Interviewer: One lysine stands out at this site, a lone positive charge among several aspartates. It belongs to our target, a DUF1902 domain-containing protein from Sphingomonadaceae.

The target sequence is: MAEWTVRADYDPDSKSWYVFDSDVPGLSTGADSLEELEAKLPGMIVELLALNEHLFDDNSRINGPHSFRLVAHHEAFRAIAA

The starting binder, a nanobody, is: EVQLQASGGGFVQPGGSLRLSCAASGAPSHFLVRGWFRQAPGKEREFVSAITGNRREYHYYADSVKGRFTISRDNSKNTVYLQMNSLRAEDTATYYCAWSRDFLSDEDYAYWGQGTQVTVSS

Co-folded model of the target and the binder:
Amino acid sequence: MAEWTVRADYDPDSKSWYVFDSDVPGLSTGADSLEELEAKLPGMIVELLALNEHLFDDNSRINGPHSFRLVAHHEAFRAIAA
Amino acid sequence: EVQLQASGGGFVQPGGSLRLSCAASGAPSHFLVRGWFRQAPGKEREFVSAITGNRREYHYYADSVKGRFTISRDNSKNTVYLQMNSLRAEDTATYYCAWSRDFLSDEDYAYWGQGTQVTVSS
Repeated sequence: MAEWTVRADYDPDSKSWYVFDSDVPGLSTGADSLEELEAKLPGMIVELLALNEHLFDDNSRINGPHSFRLVAHHEAFRAIAA
Repeated sequence: EVQLQASGGGFVQPGGSLRLSCAASGAPSHFLVRGWFRQAPGKEREFVSAITGNRREYHYYADSVKGRFTISRDNSKNTVYLQMNSLRAEDTATYYCAWSRDFLSDEDYAYWGQGTQVTVSS
């Protein structure tokens, strides 16, 4: 079973989550919540793997059943007033 | 507010070249999908090319333009380019740039530029 990693961060300006890194070629997407992002990923992953199948030397990774790991990253840094 | 400004259109003879630019102001940094569409009078808008990816670029082209058009970007200027070579009369159209969160759906292109006219006259 091929496992794909999707890393997302929160953008406070747009108030949405976006994918900043993934081993799925060409994956660039976002959503207003992690739940929405997770729901859209299966379809996008399958479509992108098909569109980019020429980037793989053999098809064993892209032909099997798929799974993905969504890793959410977010940091905030703020000064605390005395 | 996000604004896209497309430029570089013009009048050119068949076999000629043009370079379109689409500069963005205020665009969120996470919108990494940039596309070009075109529409001739009386026809539906059609996909031309898209560029995506963060560290590695992925380029996509409509079959009608493969080998003649090249998409590129300059992230330091928040700008995407379309180099159009070997232009033909059928390339005559208004060209639109758009930015999206989702590469695979033109319904999800949230930001569209004003069109720039490309006219190829024999």

How should we read what follows?

Designer: Every structure and binding effect here is a computed prediction, and none is an experimental finding. Numbering is sequential along each chain and follows no antibody scheme. Substitutions are always in the binder, and each design is built on and compared with the current lead.

Interviewer: The first design has isoleucine in place of Arg55 and phenylalanine in place of Tyr58 in CDR2, plus isoleucine in place of Leu104 in CDR3. The starting binder has no reliable placement, so its contacts are unknown. Would these hurt how it sticks?

Designer: No, likely no real effect. The predicted placement stays uncertain, and the start remains the current lead.

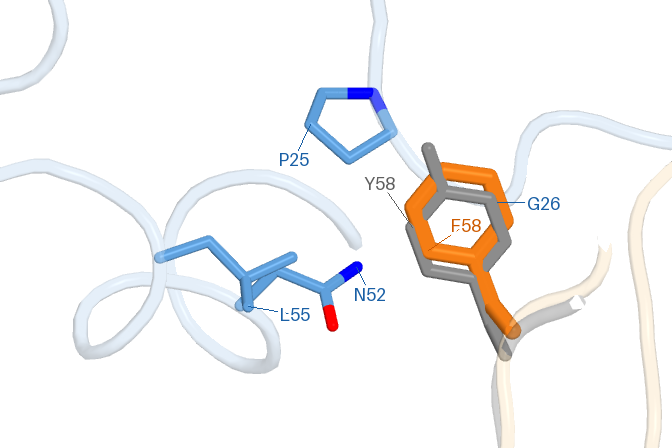
Phenylalanine in place of Tyr58 near target Pro25, Gly26 and Asn52, with the old side chain gray, the new one orange and target residues blue. In every panel, a dashed line is a polar contact in that particular model; the text counts only contacts that most of the models share.

Interviewer: Would serine in place of His30 and glutamine in place of Leu32 in CDR1, with glutamine in place of Arg101 in CDR3, disrupt binding?

Designer: No, predicted binding looks undisturbed. There are still no dependable contacts to interpret, and nothing carries forward.

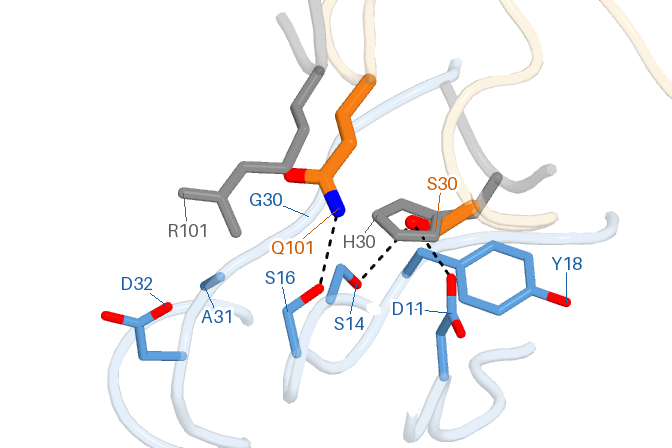
Glutamine in place of Arg101 and serine in place of His30, with target Asp11, Tyr18 and Asp32.

Interviewer: Does methionine in place of Tyr58, with serine in place of CDR3's Phe103, do anything at all?

Designer: Not really, it's predicted to be neutral. The binder still has no settled position, so we keep the start.

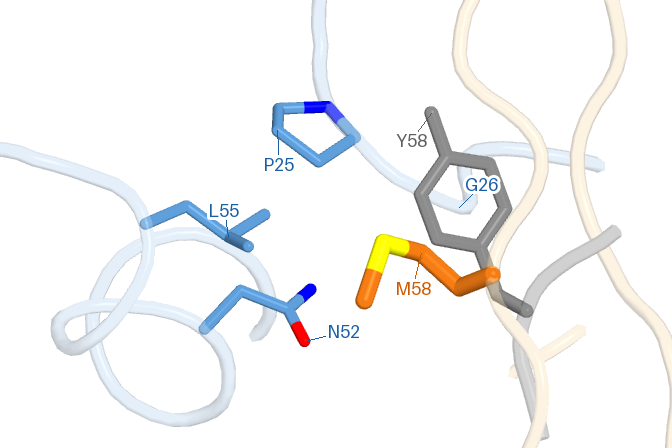
Methionine in place of Tyr58, with target Pro25, Gly26 and Leu55.

Interviewer: Is a design with tryptophan in place of Phe31 in CDR1, plus asparagine in place of Ser100 and leucine in place of Ser105 in CDR3, predicted to bind more strongly?

Designer: Yes, it appears to, and it becomes the current lead. A credible pose emerges, with Leu105 against Leu51 on a target helix, while Trp31 and Asn100 make no consistent contact. Burying two leucines together may help, but no substitution can be credited alone.

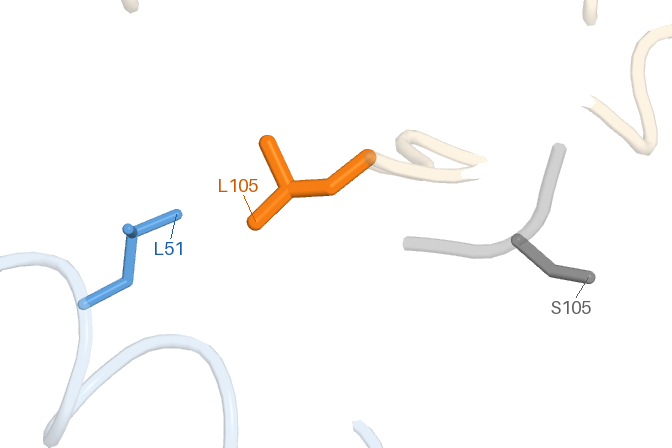
Leucine in place of Ser105 beside target Leu51, with the old binder laid onto the new pose.

Interviewer: Next come methionine in place of Arg101 and leucine in place of Asp102. The arginine hydrogen-bonds to target Gly30's backbone and pairs with Asp32, though near the like-charged Lys40. The aspartate bonds to target Thr29 and pairs with that lysine. Hypothetically, worse or better?

Designer: Worse in the prediction, so the current lead stands. The pose becomes uncertain, plausibly because nonpolar side chains cannot replace either salt bridge.

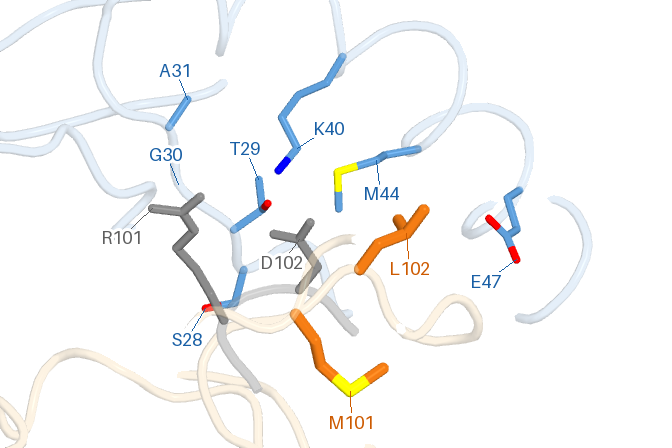
Leucine in place of Asp102 and methionine in place of Arg101, with target Thr29, Gly30 and Lys40.

Interviewer: Take alanine in place of CDR1's Ser29, arginine in place of Tyr58 and tryptophan in place of Asp102. On the target, the serine grazes Asp11, the tyrosine rests on Pro25, Gly26 and Leu55, and the aspartate holds Thr29 and Lys40. Would that hurt?

Designer: Yes, it's predicted to hurt badly, and the design is dropped. No clear pose survives. Trading a small charge partner for a bulky ring may contribute.

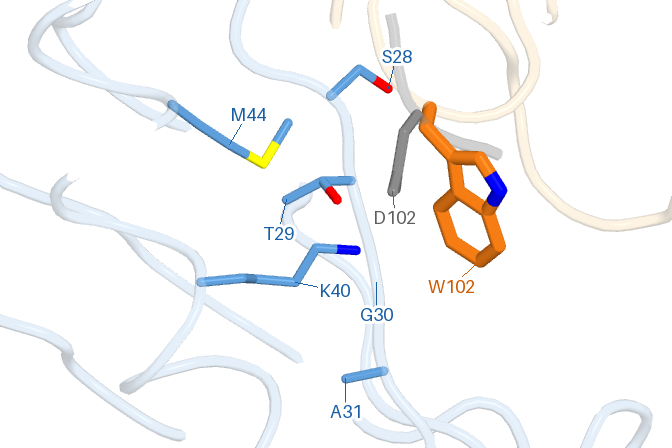
Tryptophan in place of Asp102, with target Thr29, Lys40 and Met44.

Interviewer: What about lysine in place of each of Leu32, Tyr58 and Arg101? The leucine has no regular contact, the tyrosine covers the target's Pro25 patch, and the arginine reaches target Gly30 and Asp32. Would that disrupt binding?

Designer: Yes, modelled binding is severely disrupted, so none is kept. The binder cannot be placed reliably, even though position 101 stays positive. Arginine's shape may matter, or the other lysines may be responsible.

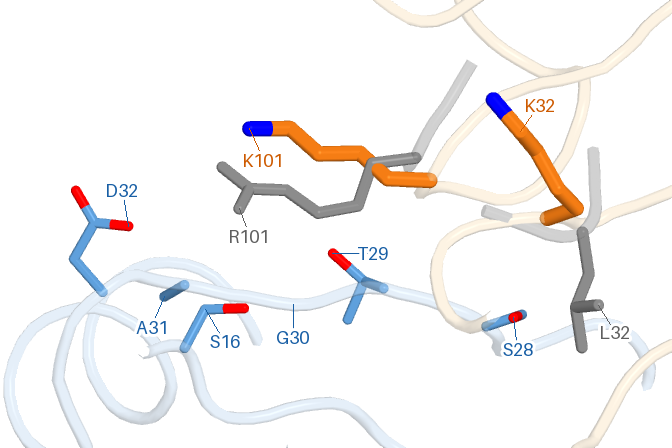
Lysine in place of both Arg101 and Leu32, with target Ser28, Gly30 and Asp32.

Interviewer: Now take arginine in place of Tyr58, glycine in place of Arg101 and arginine in place of Asp102. The old residues meet target Pro25, Asp32 and Lys40, respectively. Does that do anything?

Designer: Yes, it greatly weakens predicted binding, and the current lead stays. No convincing pose remains. Probably the charges no longer match, since target Asp32 loses its partner and Lys40 would face another positive charge.

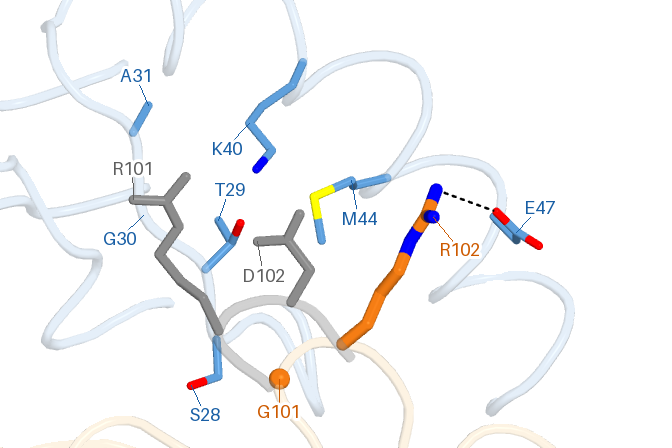
Arginine in place of Asp102 and glycine in place of Arg101, with target Thr29, Lys40 and Glu47.

Interviewer: Consider leucine in place of Tyr58, at that same Pro25 patch, and proline in place of Phe103. The phenylalanine lies against target Leu48 and Leu51 and bonds backbone to backbone with Ser28. Is stronger binding predicted?

Designer: No, it appears weaker, and the design is set aside. Leu58 touches only target Gly26, and Pro103 just brushes Ser28. Binder Trp31 gains packing on target Tyr18 and Gly30, but binder Arg55 loses its salt bridge to Asp21. Proline's rigid backbone and missing amide hydrogen may spoil the pairing with Ser28.

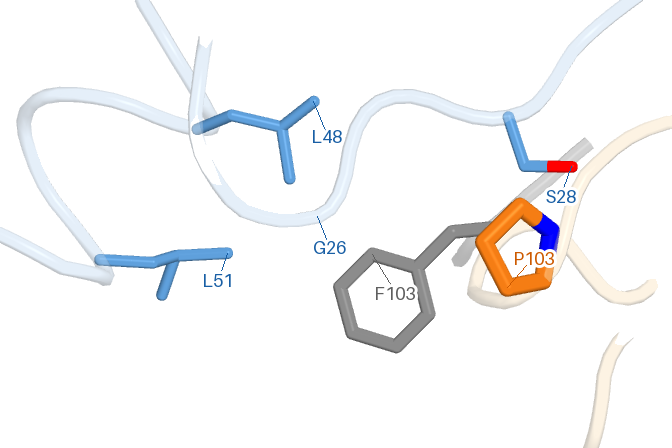
Proline in place of Phe103, with target Ser28, Leu48 and Leu51.

Interviewer: Suppose we have serine in place of CDR1's Val33, which skims target Ser28, and asparagine in place of CDR2's Arg56, which has no stable partner. Would binding be worse or better?

Designer: Better, as computed, making this the current lead. Ser33 hydrogen-bonds to target Ser28, which binder Thr52 stops doing, and Asn56 bonds to target Asp21. Binder His30 and Trp31 gain bonds to target Tyr18 and Asp11, respectively. The pair seems to improve the fit along this polar surface.

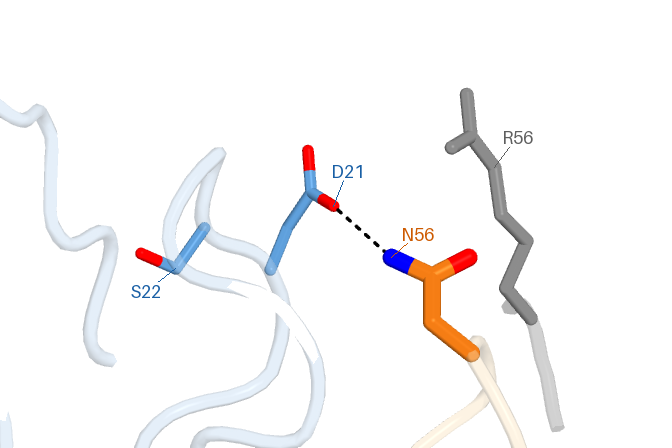
Asparagine in place of Arg56, with target Asp21 and Ser22.

Interviewer: Next are phenylalanine in place of Trp31 and tyrosine in place of Arg101. The tryptophan now bonds to target Asp11 and Ser14 and covers a patch including Tyr18 and Gly30, while the arginine pairs with target Asp32. Would these hurt?

Designer: Yes, they're predicted to hurt a great deal, so neither stays. The placement becomes doubtful. Phenylalanine lacks tryptophan's hydrogen-bond donor and tyrosine lacks arginine's charge, and either loss could matter.

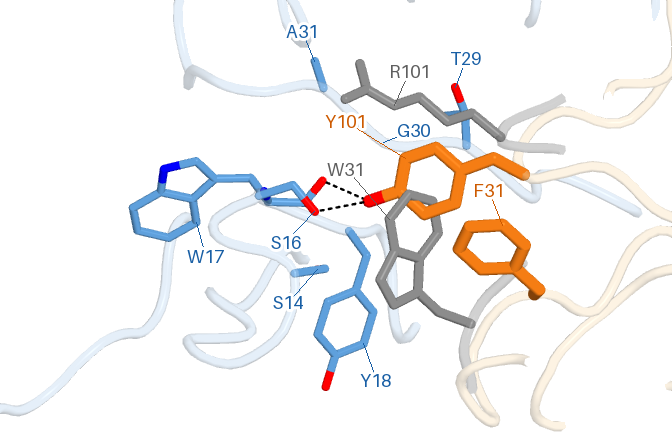
Phenylalanine in place of Trp31 and tyrosine in place of Arg101, with target Ser14, Tyr18 and Gly30.

Interviewer: Would glutamine in place of both Arg55 and Tyr58 disrupt binding? The arginine lies along target Phe20 and Asp21, and the tyrosine along Pro25 and Gly26.

Designer: No, it enhances predicted binding, and this becomes the current lead. Both glutamines keep that packing, and Gln55 adds a main-chain hydrogen bond with target Phe20. Binder Asn56 shifts its bonding from target Asp21 to the backbone of Val24 and Leu27. Closer backbone pairing may explain the gain.

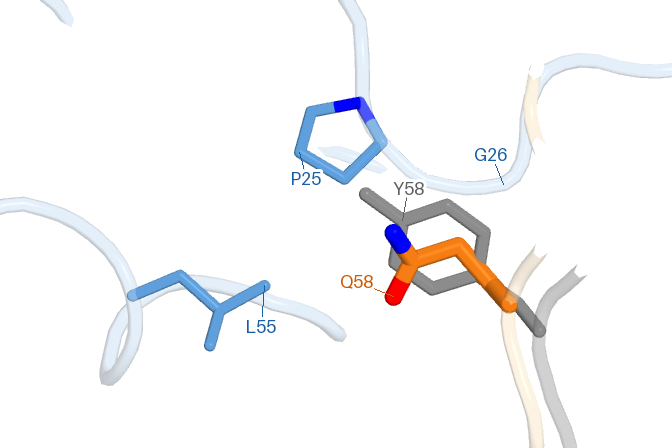
Glutamine in place of Tyr58, with target Pro25, Gly26 and Leu55.

Interviewer: Take alanine in place of CDR2's Asn54, methionine in place of Gln58 and asparagine in place of Leu105. Asn54 bonds to the target backbone at Val19 and Leu27, Gln58 meets target Pro25 and Gly26, and Leu105 meets target Leu51. Does binding change at all?

Designer: Yes, it's predicted to weaken sharply, so the current lead holds. Ala54 has a main-chain bond to target Leu27 but none to Val19, Met58 adds target Leu55, and Asn105 has no lasting contact. CDR1 also loses hydrogen bonds to target Asp11 and Ser14. Losing both a polar anchor and a hydrophobic contact probably outweighs the extra packing.

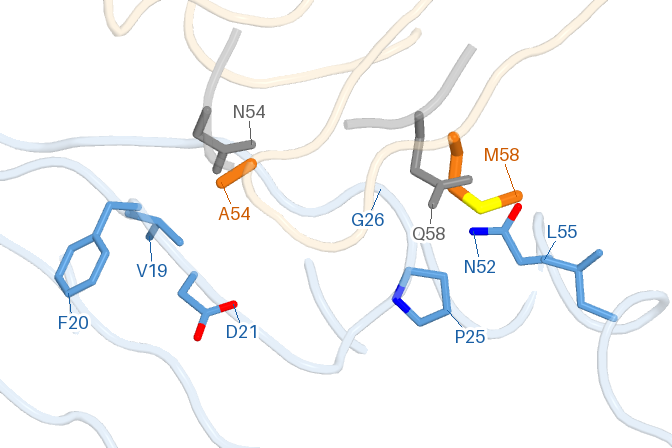
Alanine in place of Asn54 and methionine in place of Gln58, with target Val19, Phe20 and Pro25.

Interviewer: What of isoleucine in place of Asn56, which bonds to target Val24 and Leu27, and aspartate in place of Arg101, the partner of target Asp32? Is that predicted to bind more strongly?

Designer: No, it appears to bind far more weakly, and is dropped. Ile56 sits against target Asp23 and Pro25, with a backbone bond to Gly26. Asp101 bonds to target Thr29 and pairs with Lys40. Those contacts apparently cannot offset losing the Asp32 bridge and CDR1's bonds to target Asp11 and Ser14.

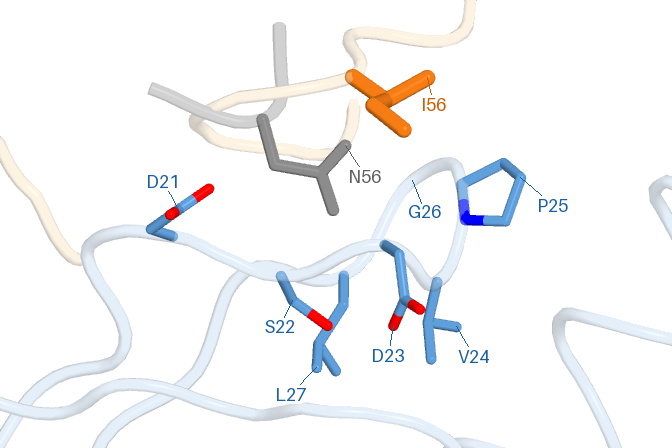
Isoleucine in place of Asn56, with target Asp23, Val24, Pro25 and Leu27.

Interviewer: Now come arginine in place of Asn56, tyrosine in place of Gln58 and serine in place of CDR3's Asp106. Asn56 and Gln58 both touch the target's Pro25 loop, while Asp106 has no fixed partner. Hypothetically, worse or better?

Designer: Better, by prediction, and all three enter the current lead. The restored Arg56 forms a salt bridge with target Asp21 and bonds to Ser22's backbone. The restored Tyr58 covers target Pro25 and Gly26 and bonds to Asn52. Ser106 makes no regular contact, though shedding a negative charge might suit this acidic site. Arg56 has no steady partner in an earlier lead, so its role seems to depend on its neighbours.

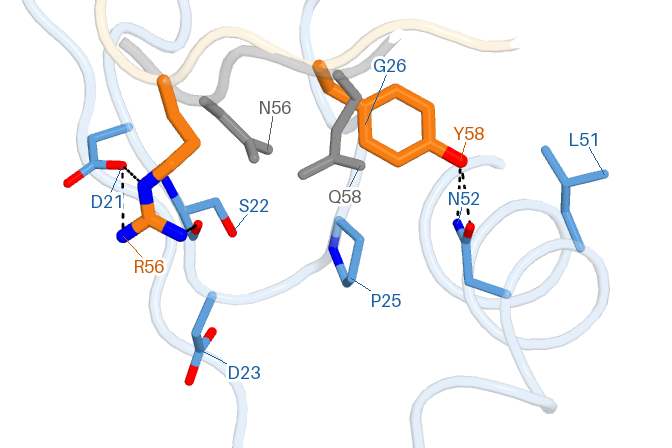
Arginine in place of Asn56 and tyrosine in place of Gln58, with target Asp21, Ser22, Pro25 and Asn52.

Interviewer: Would asparagine in place of Ser29, alanine in place of Ser33 and lysine in place of Arg101 hurt? Ser29 bonds to target Asp11, Ser33 now only grazes target Ser28, and Arg101 holds target Gly30 and Asp32.

Designer: Yes, they're predicted to hurt severely, and none is kept. These modest changes leave no trustworthy pose. Lysine may be a poor stand-in for arginine's broad, flat tip, but the serine substitutions could matter too.

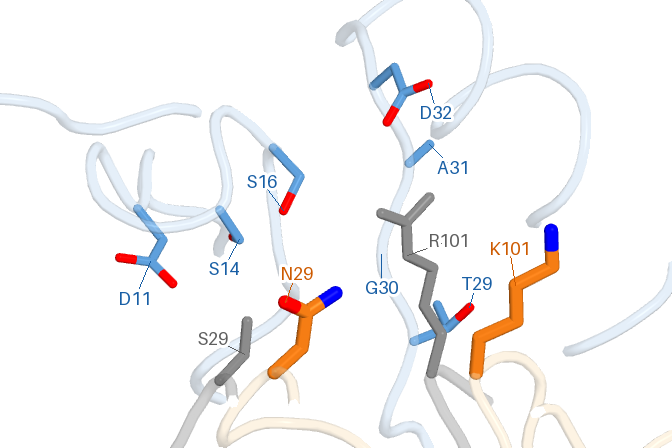
Lysine in place of Arg101 and asparagine in place of Ser29, with target Asp11, Gly30 and Asp32.

Interviewer: Consider aspartate in place of Asn54, proline in place of Arg56 and glutamate in place of Asp102. The old residues hold the target's Val19 and Leu27 backbone, Asp21 and Ser22, and Thr29 and Lys40, respectively. Would binding be disrupted?

Designer: Yes, heavily in the prediction, so the current lead stays. Glu102 keeps the bridge to target Lys40 but not the Thr29 bond, while Asp54 and Pro56 hold nothing consistently. CDR2's loosened grip is a likely cause, as neither new side chain can donate a hydrogen bond.

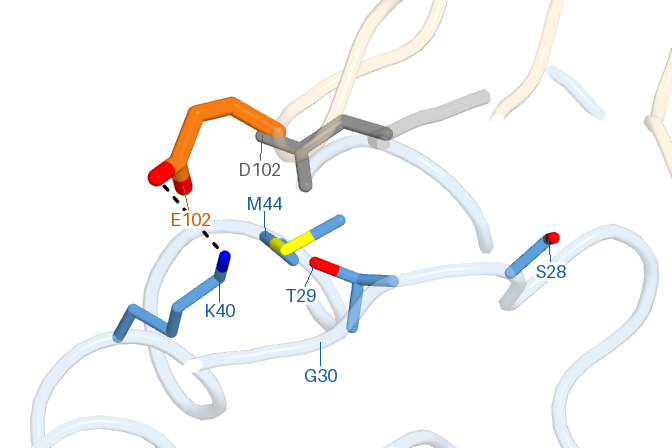
Glutamate in place of Asp102, with target Thr29, Lys40 and Met44.

Interviewer: Do isoleucine in place of Trp31, lysine in place of Arg101 and glutamate in place of Asp102 do anything? The tryptophan contacts target Asp11, Tyr18 and Gly30, and the charged pair bridges to target Asp32 and Lys40.

Designer: Yes, they weaken expected binding drastically, and are discarded. The binder has no clear placement despite keeping both charges. Side-chain geometry may matter, although losing the tryptophan could also explain it.

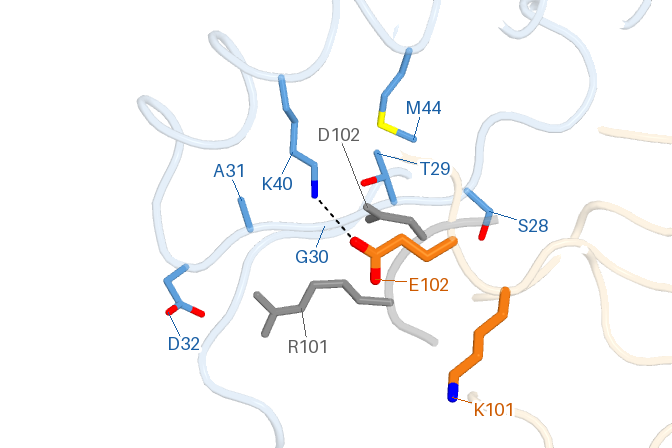
Glutamate in place of Asp102 and lysine in place of Arg101, with target Thr29, Asp32 and Lys40.

Interviewer: Take proline in place of CDR2's Thr52, tryptophan in place of Tyr58 and glycine in place of Arg101. On the target, the threonine rests on Gly26 and Ser28, the tyrosine bonds to Asn52, and the arginine pairs with Asp32. Is stronger binding predicted?

Designer: No, it appears much weaker, and the current lead stands. Pro52 keeps only target Gly26, Trp58 trades target Asn52 for Leu55, and Gly101 has no steady partner. Binder Asn54 also loses its bond to target Val19. The missing salt bridge and a disturbed CDR2 may both contribute.

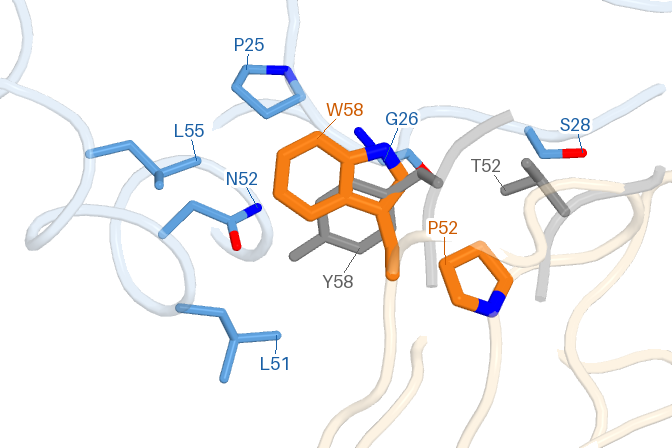
Tryptophan in place of Tyr58 and proline in place of Thr52, with target Gly26, Ser28, Asn52 and Leu55.

Interviewer: Which design comes out best overall?

Designer: The one that restores Arg56 and Tyr58. It differs from the start by Trp31, Ser33, Gln55, Asn100, Leu105 and Ser106, and is predicted to bind far better, with moderate confidence in the interface.

Its sequence is: EVQLQASGGGFVQPGGSLRLSCAASGAPSHWLSRGWFRQAPGKEREFVSAITGNQREYHYYADSVKGRFTISRDNSKNTVYLQMNSLRAEDTATYYCAWNRDFLLSEDYAYWGQGTQVTVSS

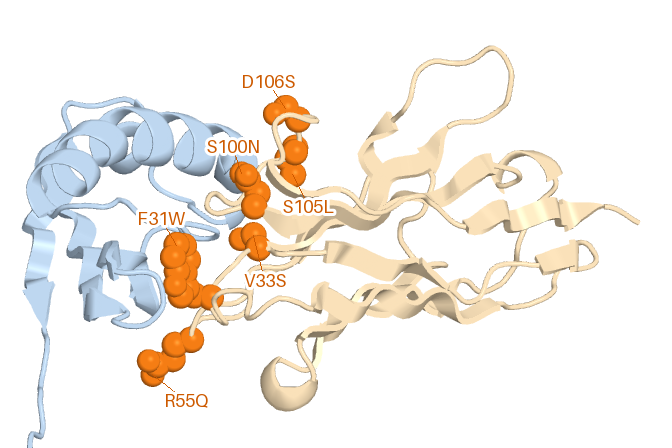
The whole final complex, with the target pale blue, the binder pale orange and side chains that differ from the start as orange spheres.

Interviewer: So what does this target want from a binder?

Designer: The predictions favor matched charges and backbone hydrogen bonds, bordered by hydrophobic packing. In CDR3, that means arginine at 101 for target Asp32, aspartate at 102 for target Thr29 and Lys40, and a backbone at 103 that can pair with target Ser28. Binder Leu105 and framework Tyr60 cover target Leu51.

In CDR2, they favor Thr52 against target Gly26 and Ser28, Asn54's amide for the target backbone, Gln55 along target Phe20, and Arg56 for target Asp21. Tyr58 covers target Pro25 and Gly26, although asparagine at 56 and glutamine at 58 also appear in improved designs. In CDR1, a small polar Ser29 and the hydrogen-bonding rings of His30 and Trp31 meet target Asp11 and Tyr18.

Substitutions always come in groups here, so each preference is an inference. With that caution, the predictions argue against proline at binder positions 52, 56 or 103, a positive charge at 58, giving up Trp31 or Asn54, and replacing Arg101 or Asp102, even with a residue of the same charge.